Q: An aspartate near two phenylalanines marks this site on a POTRA domain-containing protein from the Bacteroidota/Chlorobiota group.

The target sequence: MKCRISLALFFAFTVAATASVDSCLAVLRPNLTIGEKDLLDVSERWSNMRRIEDAERETFLRNAGYADSTGSIPSKIRVDEIAGCIIGRESDTLEIRLFRVLGIEGTKDENVYVVTTSRQNIIARSLIASLQATCESTFLRACTMEDDGSIRVGQLRHDFDCEKDEFLRTEPLPGLTIRVRDDGSISETVEGE

The starting minibinder, 63 residues long: MNETGFTEEELLAMVHMLLAKFESNADEKFKDNPEKKKESKEKIQELIDNGQYEELYKFLKSV

Here is the predicted structure of the unmutated complex.
């Protein structure tokens, strides 16, 4: 027997029970500030993610548009739940969940979604953070949660000369304000509109 | 401390671009040497974990 002792801290993934969307978002707030470094060094920050598998994985990825040209969901794409909370009411239950998607073959792409569900049905989703990189360009969404409970999304594109391995420029792009409503719908408003 | 002449934001952008390039080319580059591919990925992860982004940039340029 090897003398290696692994202290496996099995943190049970915990979903907080709350009374409202606002309270739920307050619980999620520590996970709703996502910057460019977080999309590079994810293991330090989100070590307790729950892997989403099987039918739940397929349902989400199909809803989010990850089916390939043949209609199949690529097996290498991973979905992890970063955090979630439940809004309990007498007649229904609403969930707000944060999903991370990665493992698209041949890319360094990583996406983070806010997703609302009721009784296992997806009501809405929004892309709140993203890194999508090629050697010609990197598209970035970064987010933070405002005091009013909205999620502000900043966007930019870095441009490169791929043949010379040179940085060319950073172009800011219009941002978004994302708001989860009490019925679980999600609004996205382009800044400046 | 930043010997590349990049701002920190430019360094991170270059790191992401070079990582994308590495991922796009890795299967062909290492098709005859899967152990070297594994070693390279482990080194990349080590440098990320340590916050050594200038060293990561240099490593990615050299691969």
């Amino acid at each position: 027997m090897k003398c290696r002792i692994s202290l496996a801290l099995f943190f049970a993934f915990t979903v907080a029970a709350t009374a409202s969307v606002d309270s739920c978002l307050a619980v999620l707030r520590p996970n709703l500030t996502i910057g460019e470094k977080d999309l590079l060094d994810v293991s330090e920050r989100w070590s307790n993610m729950r892997r989403i598998e099987d039918a739940e994985r397929e349902t989400f990825l199909r809803n989010a548009g990850y089916a390939d040209s043949t209609g199949s969901i690529p097996s290498k794409i991973r979905v992890d739940e970063i955090a979630g909370c439940i809004i309990g009411r007498e007649s229904d239950t609403l969930e707000i969940r944060l999903f991370r998607v990665l493992g698209i073959e041949g890319t360094k792409d990583e996406n983070v979604y806010v997703v609302t569900t009721s009784r296992q049905n997806i009501i809405a989703r929004s892309l709140i953070a993203s890194l999508q990189a090629t050697c010609e360009s990197t598209f970035l969404r970064a987010c933070t949660m405002e005091d009013d409970g909205s999620i502000r999304v900043g966007q930019l594109r870095h441009d490169f000369d791929c043949e010379k391995d040179e940085f060319l420029r950073t172009e800011p792009l219009p941002g978004l304000t994302i708001r989860v409503r009490d019925d679980g719908s999600i609004s996205e408003t382009v800044e400046g509109e | 401390m930043n010997e590349t002449g990049f701002t920190e934001e430019e360094l991170l952008a270059m790191v992401h671009m070079l990582l994308a390039k590495f991922e796009s080319n890795a299967d062909e580059k290492f098709k005859d040497n899967p152990e070297k591919k594994k070693e390279s990925k482990e080194k990349i992860q080590e440098l990320i974990d340590n916050g050594q982004y200038e060293e990561l940039y240099k490593f990615l340029k050299s691969v």

How do they meet?

A: Mainly through the binder's first helix, which runs from the target's K37 and L40, past F160 and F167, to that aspartate, D165. Every structure and outcome here comes from computer prediction, not from a binding experiment.

Q: Each round edits the template, the best binder so far. What does A20D+K61H do?

A: It is predicted to bind far worse. A20 rests against the target's A133 and T134, where a charge may fit poorly, while K61 only grazes the target's K164 and D165. The variant cannot be placed reliably, so the cause is uncertain.

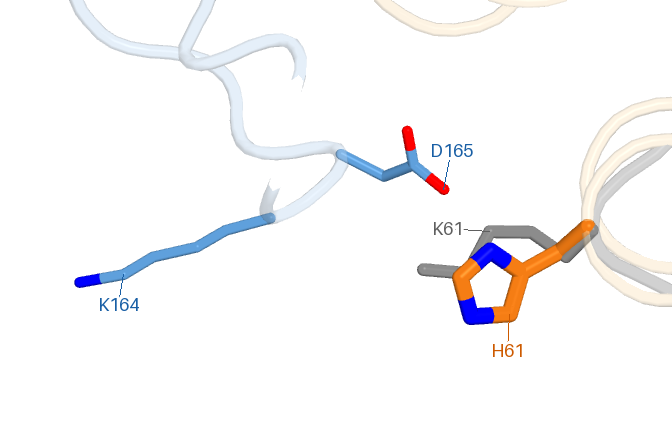
K61H, overlaid on the template's pose, near K164 and D165, with the old side chain gray, the new one orange and target residues blue. Each close-up shows one of several predicted models, with close polar atoms joined by dashes; a bond that most other predictions lack is treated as absent in the text.

Q: What about A13F+M17F, in the first helix?

A: This is computed to be strongly unfavorable. Both original residues touch the target's F160. F13 leaves it and reaches the target's L40, while F17 trades the target's C135 and D165 for S137, T138 and H158. The binder shifts, suggesting that the rings together are too bulky.

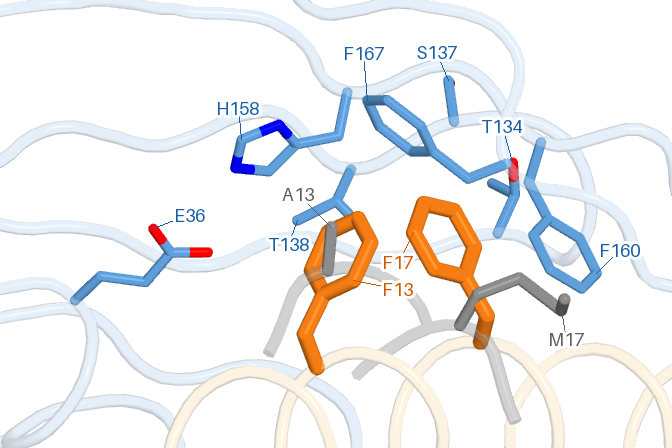
A13F and M17F with the target's T138, H158, F160 and F167.

Q: And E23S+I48V?

A: The pair is predicted to be neutral, so the template stays. E23 hardly meets the target, and S23 touches its K108. In the second helix, V48 keeps the target's L40 and exchanges D41 for V42. Both positions seem to tolerate smaller side chains.

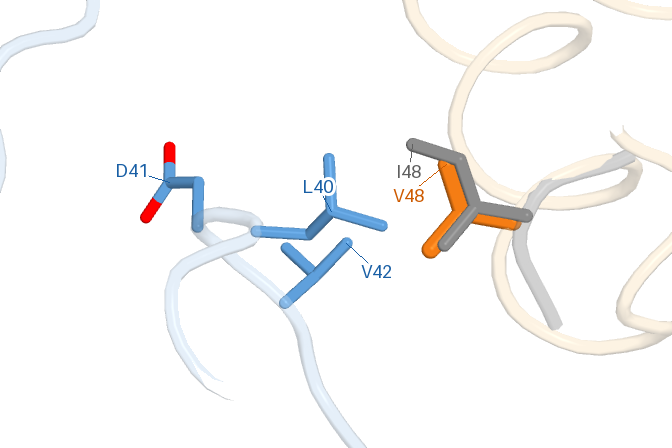
I48V with the target's L40, D41 and V42.

Q: How does H16L+K21W+E23S fare?

A: It is predicted to bind much worse, and no dependable pose emerges. H16 lies against the target's E36, L40 and L131. K21 forms a salt bridge with the target's D165 and a hydrogen bond to the C162 backbone. Tryptophan lacks that positive charge, though H16L could also contribute.

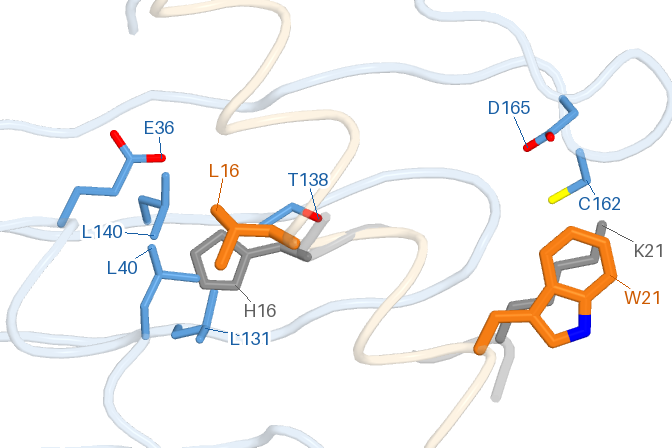
H16L and K21W with the target's E36, L40, C162 and D165.

Q: What happens with A13F+Q45T+Y53V?

A: The set is predicted to be deleterious. F13 keeps alanine's partners and adds the target's E36, while position 45 loses only a faint contact. In the third helix, V53 gives up most of tyrosine's packing on the target's K37 and L40. That loss or crowding at 13 may be responsible.

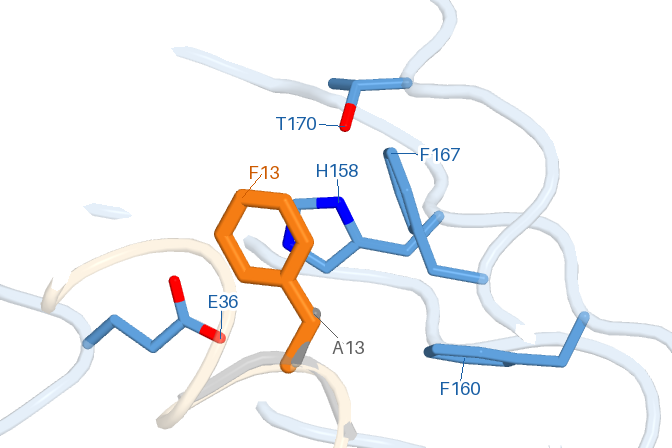
A13F with the target's E36, H158, F160 and F167.

Q: And M17Y+A20S?

A: Predicted binding is about unchanged, and neither edit is kept. Y17 leaves the target's C135 but holds F160 and hydrogen-bonds to D165 and the C162 backbone. S20 loses alanine's close fit on the target's A133 and T134, so gains and losses may cancel.

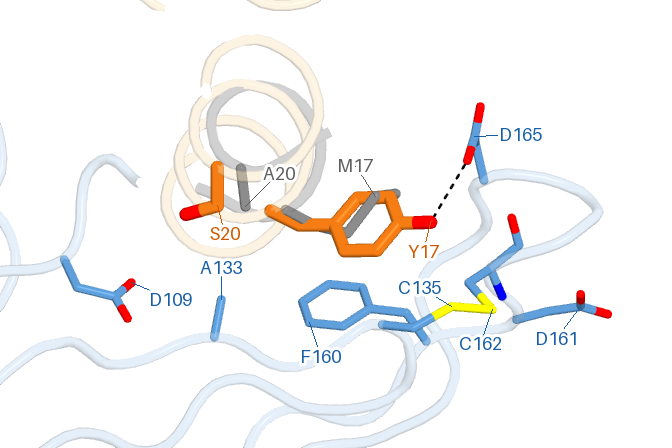
M17Y and A20S with the target's A133, F160, C162 and D165.

Q: What does E10I+H16A+Y53E do?

A: It is predicted to bind better and becomes the template. I10 offers the target's F167 a greasier partner than glutamate, and E53 replaces ring packing with a salt bridge to the target's K37. A16 keeps only the target's L131, while the binder's L12 now reaches E36 and L40, perhaps using the vacated space. No edit can be credited alone.

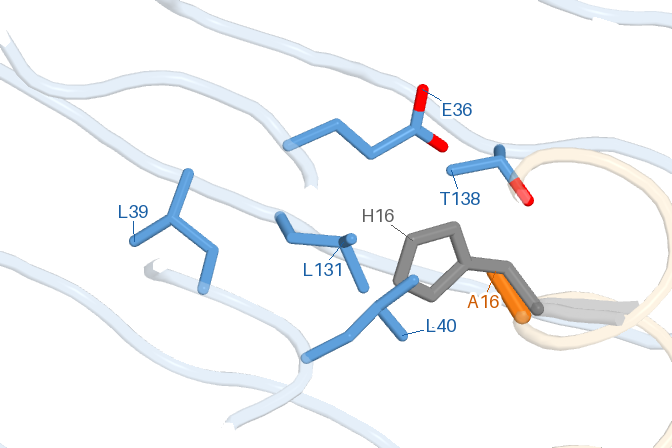
H16A with the target's E36, L40 and L131.

Q: How about L12N+S24D+L56M?

A: Together they are computed to be unfavorable. N12 hydrogen-bonds to the target's E36 but leaves K37, and the binder's E53 loses its salt bridge. Positions 24 and 56 go from no steady contact to a glancing one. A polar amide may be a poor substitute for leucine beside the target's L40.

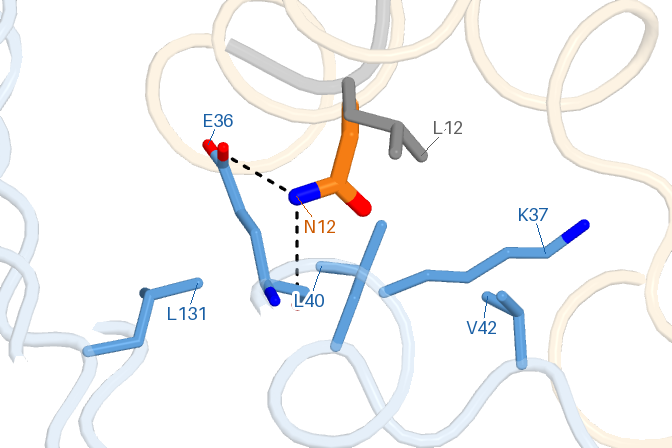
L12N with the target's E36, K37 and L40.

Q: And E8Y+K21L+E23A?

A: These are predicted to be strongly deleterious, with no trustworthy pose. The edits remove E8's salt bridge to the target's K37, K21's bonds to the target's D165 and C162, and the E23 side chain that meets the target's T107. Any of these losses could matter.

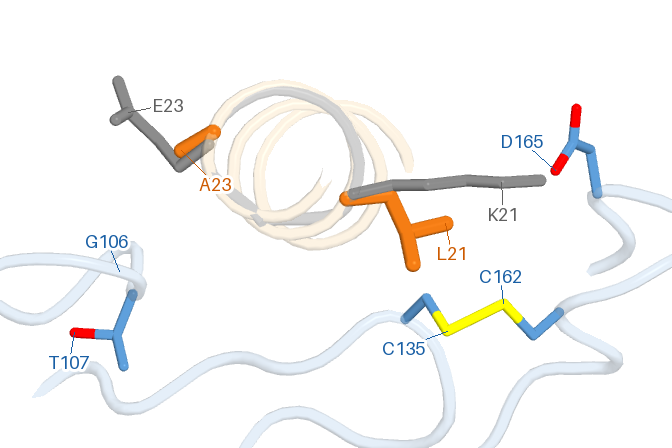
K21L and E23A, overlaid on the template's pose, with the target's T107, C162 and D165.

Q: What comes of E8W+L12M?

A: The pair is computed to be favorable and is carried forward. W8 replaces a salt bridge with packing across the target's K37, L40 and D41, while M12 narrows its contact to L40. The binder's E9 gains packing on the target's E36 and L40, and the backbone of its A13 hydrogen-bonds to the target's T138. Broader coverage of the target's helix plausibly explains the gain.

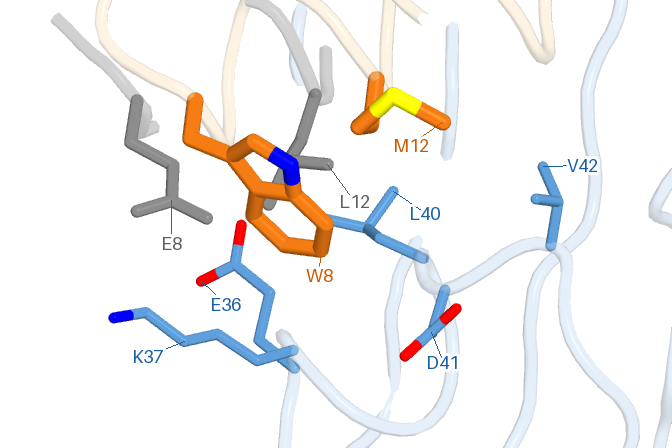
E8W and L12M with the target's K37, L40 and D41.

Q: What about W8G+M17Y?

A: Predicted binding is far worse. G8 has no side chain to cover the target's K37, L40 and D41, and the binder shifts, losing its bond to the target's T138. Y17 makes the same hydrogen bonds as in the neutral round with A20S, so losing tryptophan is the likelier cause.

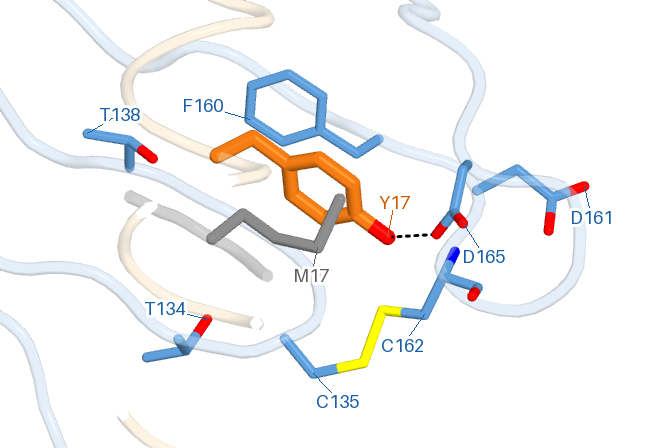
M17Y with the target's F160, C162 and D165.

Q: And E9K+I10A+M12A?

A: This is computed to be highly unfavorable. K9 reverses the charge that pairs with the target's K37, A10 no longer reaches the target's F167, and A12 leaves the target's L40. The pose moves, probably because this end of the binder's helix loses so much of its hold.

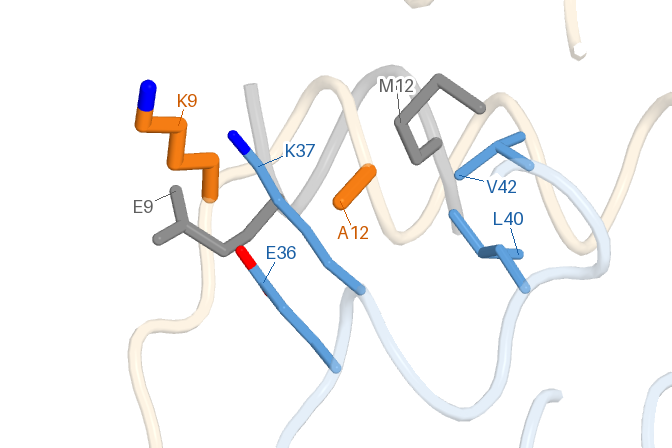
E9K and M12A with the target's E36, K37 and L40.

Q: How does W8L+M14R+A20F fare?

A: It is predicted to bind much worse. L8 makes none of tryptophan's steady contacts. R14 gains a salt bridge to the target's D165 but abandons E166 and F167, and F20 moves from the target's A133 and T134 to K108. In the shifted pose, the new salt bridge apparently cannot replace the lost packing.

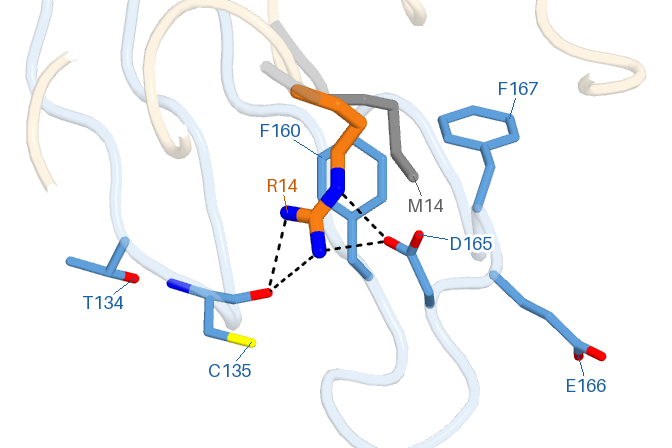
M14R with the target's F160, D165 and F167.

Q: What does L18V+L19Y+K21L do?

A: A large deleterious effect is predicted, and the pose is unreliable. In the template, L18 touches the target's D165 and L19 its K108. Both change shape just as K21's salt bridge is removed, so the effects cannot be separated.

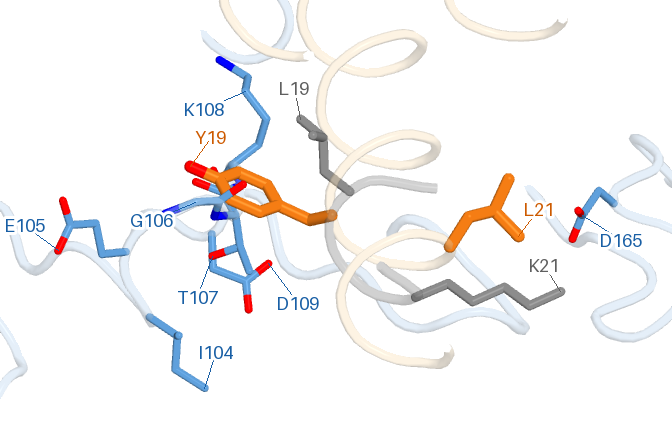
L19Y and K21L, overlaid on the template's pose, with the target's K108 and D165.

Q: And E9D+A13F+E23M?

A: The variant is computed to be very unfavorable and finds no convincing placement. Aspartate keeps E9's charge but shortens its reach toward the target's K37. Phenylalanine may crowd A13's spot against the target's T138 and H158, and methionine replaces E23 beside the target's G106 and T107.

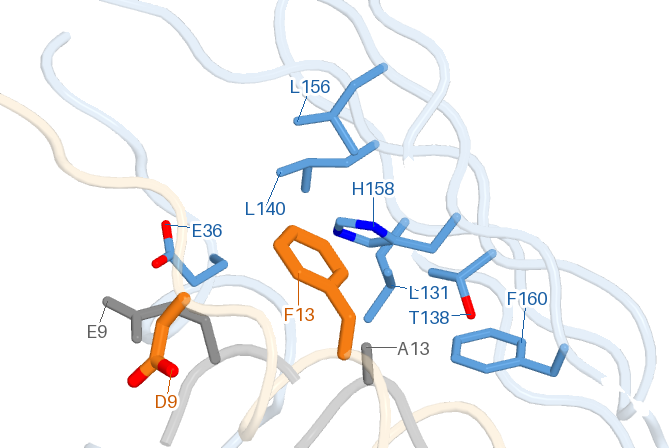
E9D and A13F with the target's E36, T138 and H158.

Q: What about F6I+K21L?

A: It is predicted to bind far worse, with no reliable pose. F6, in a binder loop, only brushes the target's F167. That points to the loss of K21's bonds with the target's D165 and C162, although F6I might disturb the binder's own fold.

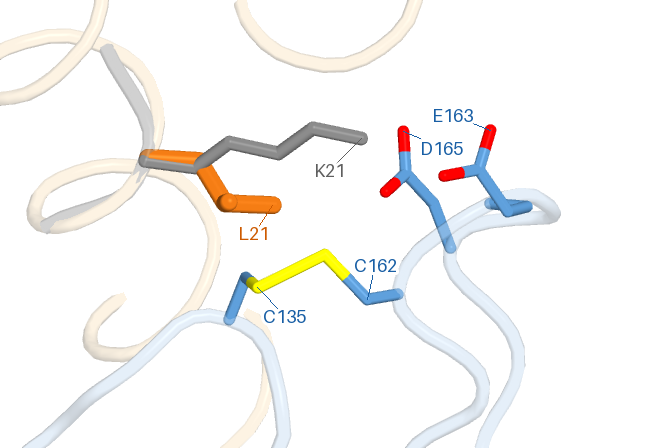
K21L, overlaid on the template's pose, with the target's C135, C162 and D165.

Q: Which design comes out best?

A: The one carrying E8W+E10I+L12M+H16A+Y53E. It is predicted to bind far better than the start, with a confidently modelled interface.

Its sequence: MNETGFTWEILMAMVAMLLAKFESNADEKFKDNPEKKKESKEKIQELIDNGQEEELYKFLKSV

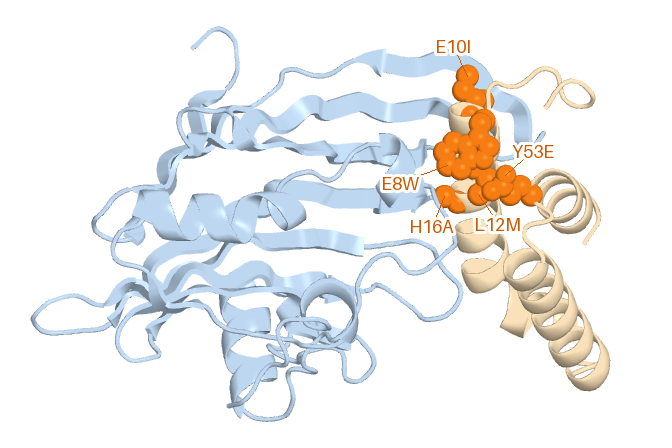
The final complex, with the target pale blue, the binder pale orange and side chains that differ from the start as orange spheres.

Q: What does this target want from a binder?

A: The predictions favor a helix held at both ends, though combined edits make each position's role an inference. At one end, the binder's W8 and a hydrophobic residue at 12 cover the target's L40 region, while E9 pairs with the target's K37. At the other, the binder's K21 engages the target's D165 and C162 backbone. Between them, the binder's I10, M14 and M17 supply greasy surfaces for the target's F160 and F167, and small residues suit binder positions 13, 16 and 20.

The predictions argue against replacing K21, shrinking W8, changing E9, putting asparagine or alanine at 12, and placing phenylalanine at 13 or 20. Extra hydrogen bonds or salt bridges bring no predicted gain in the rounds where they come at the expense of packing.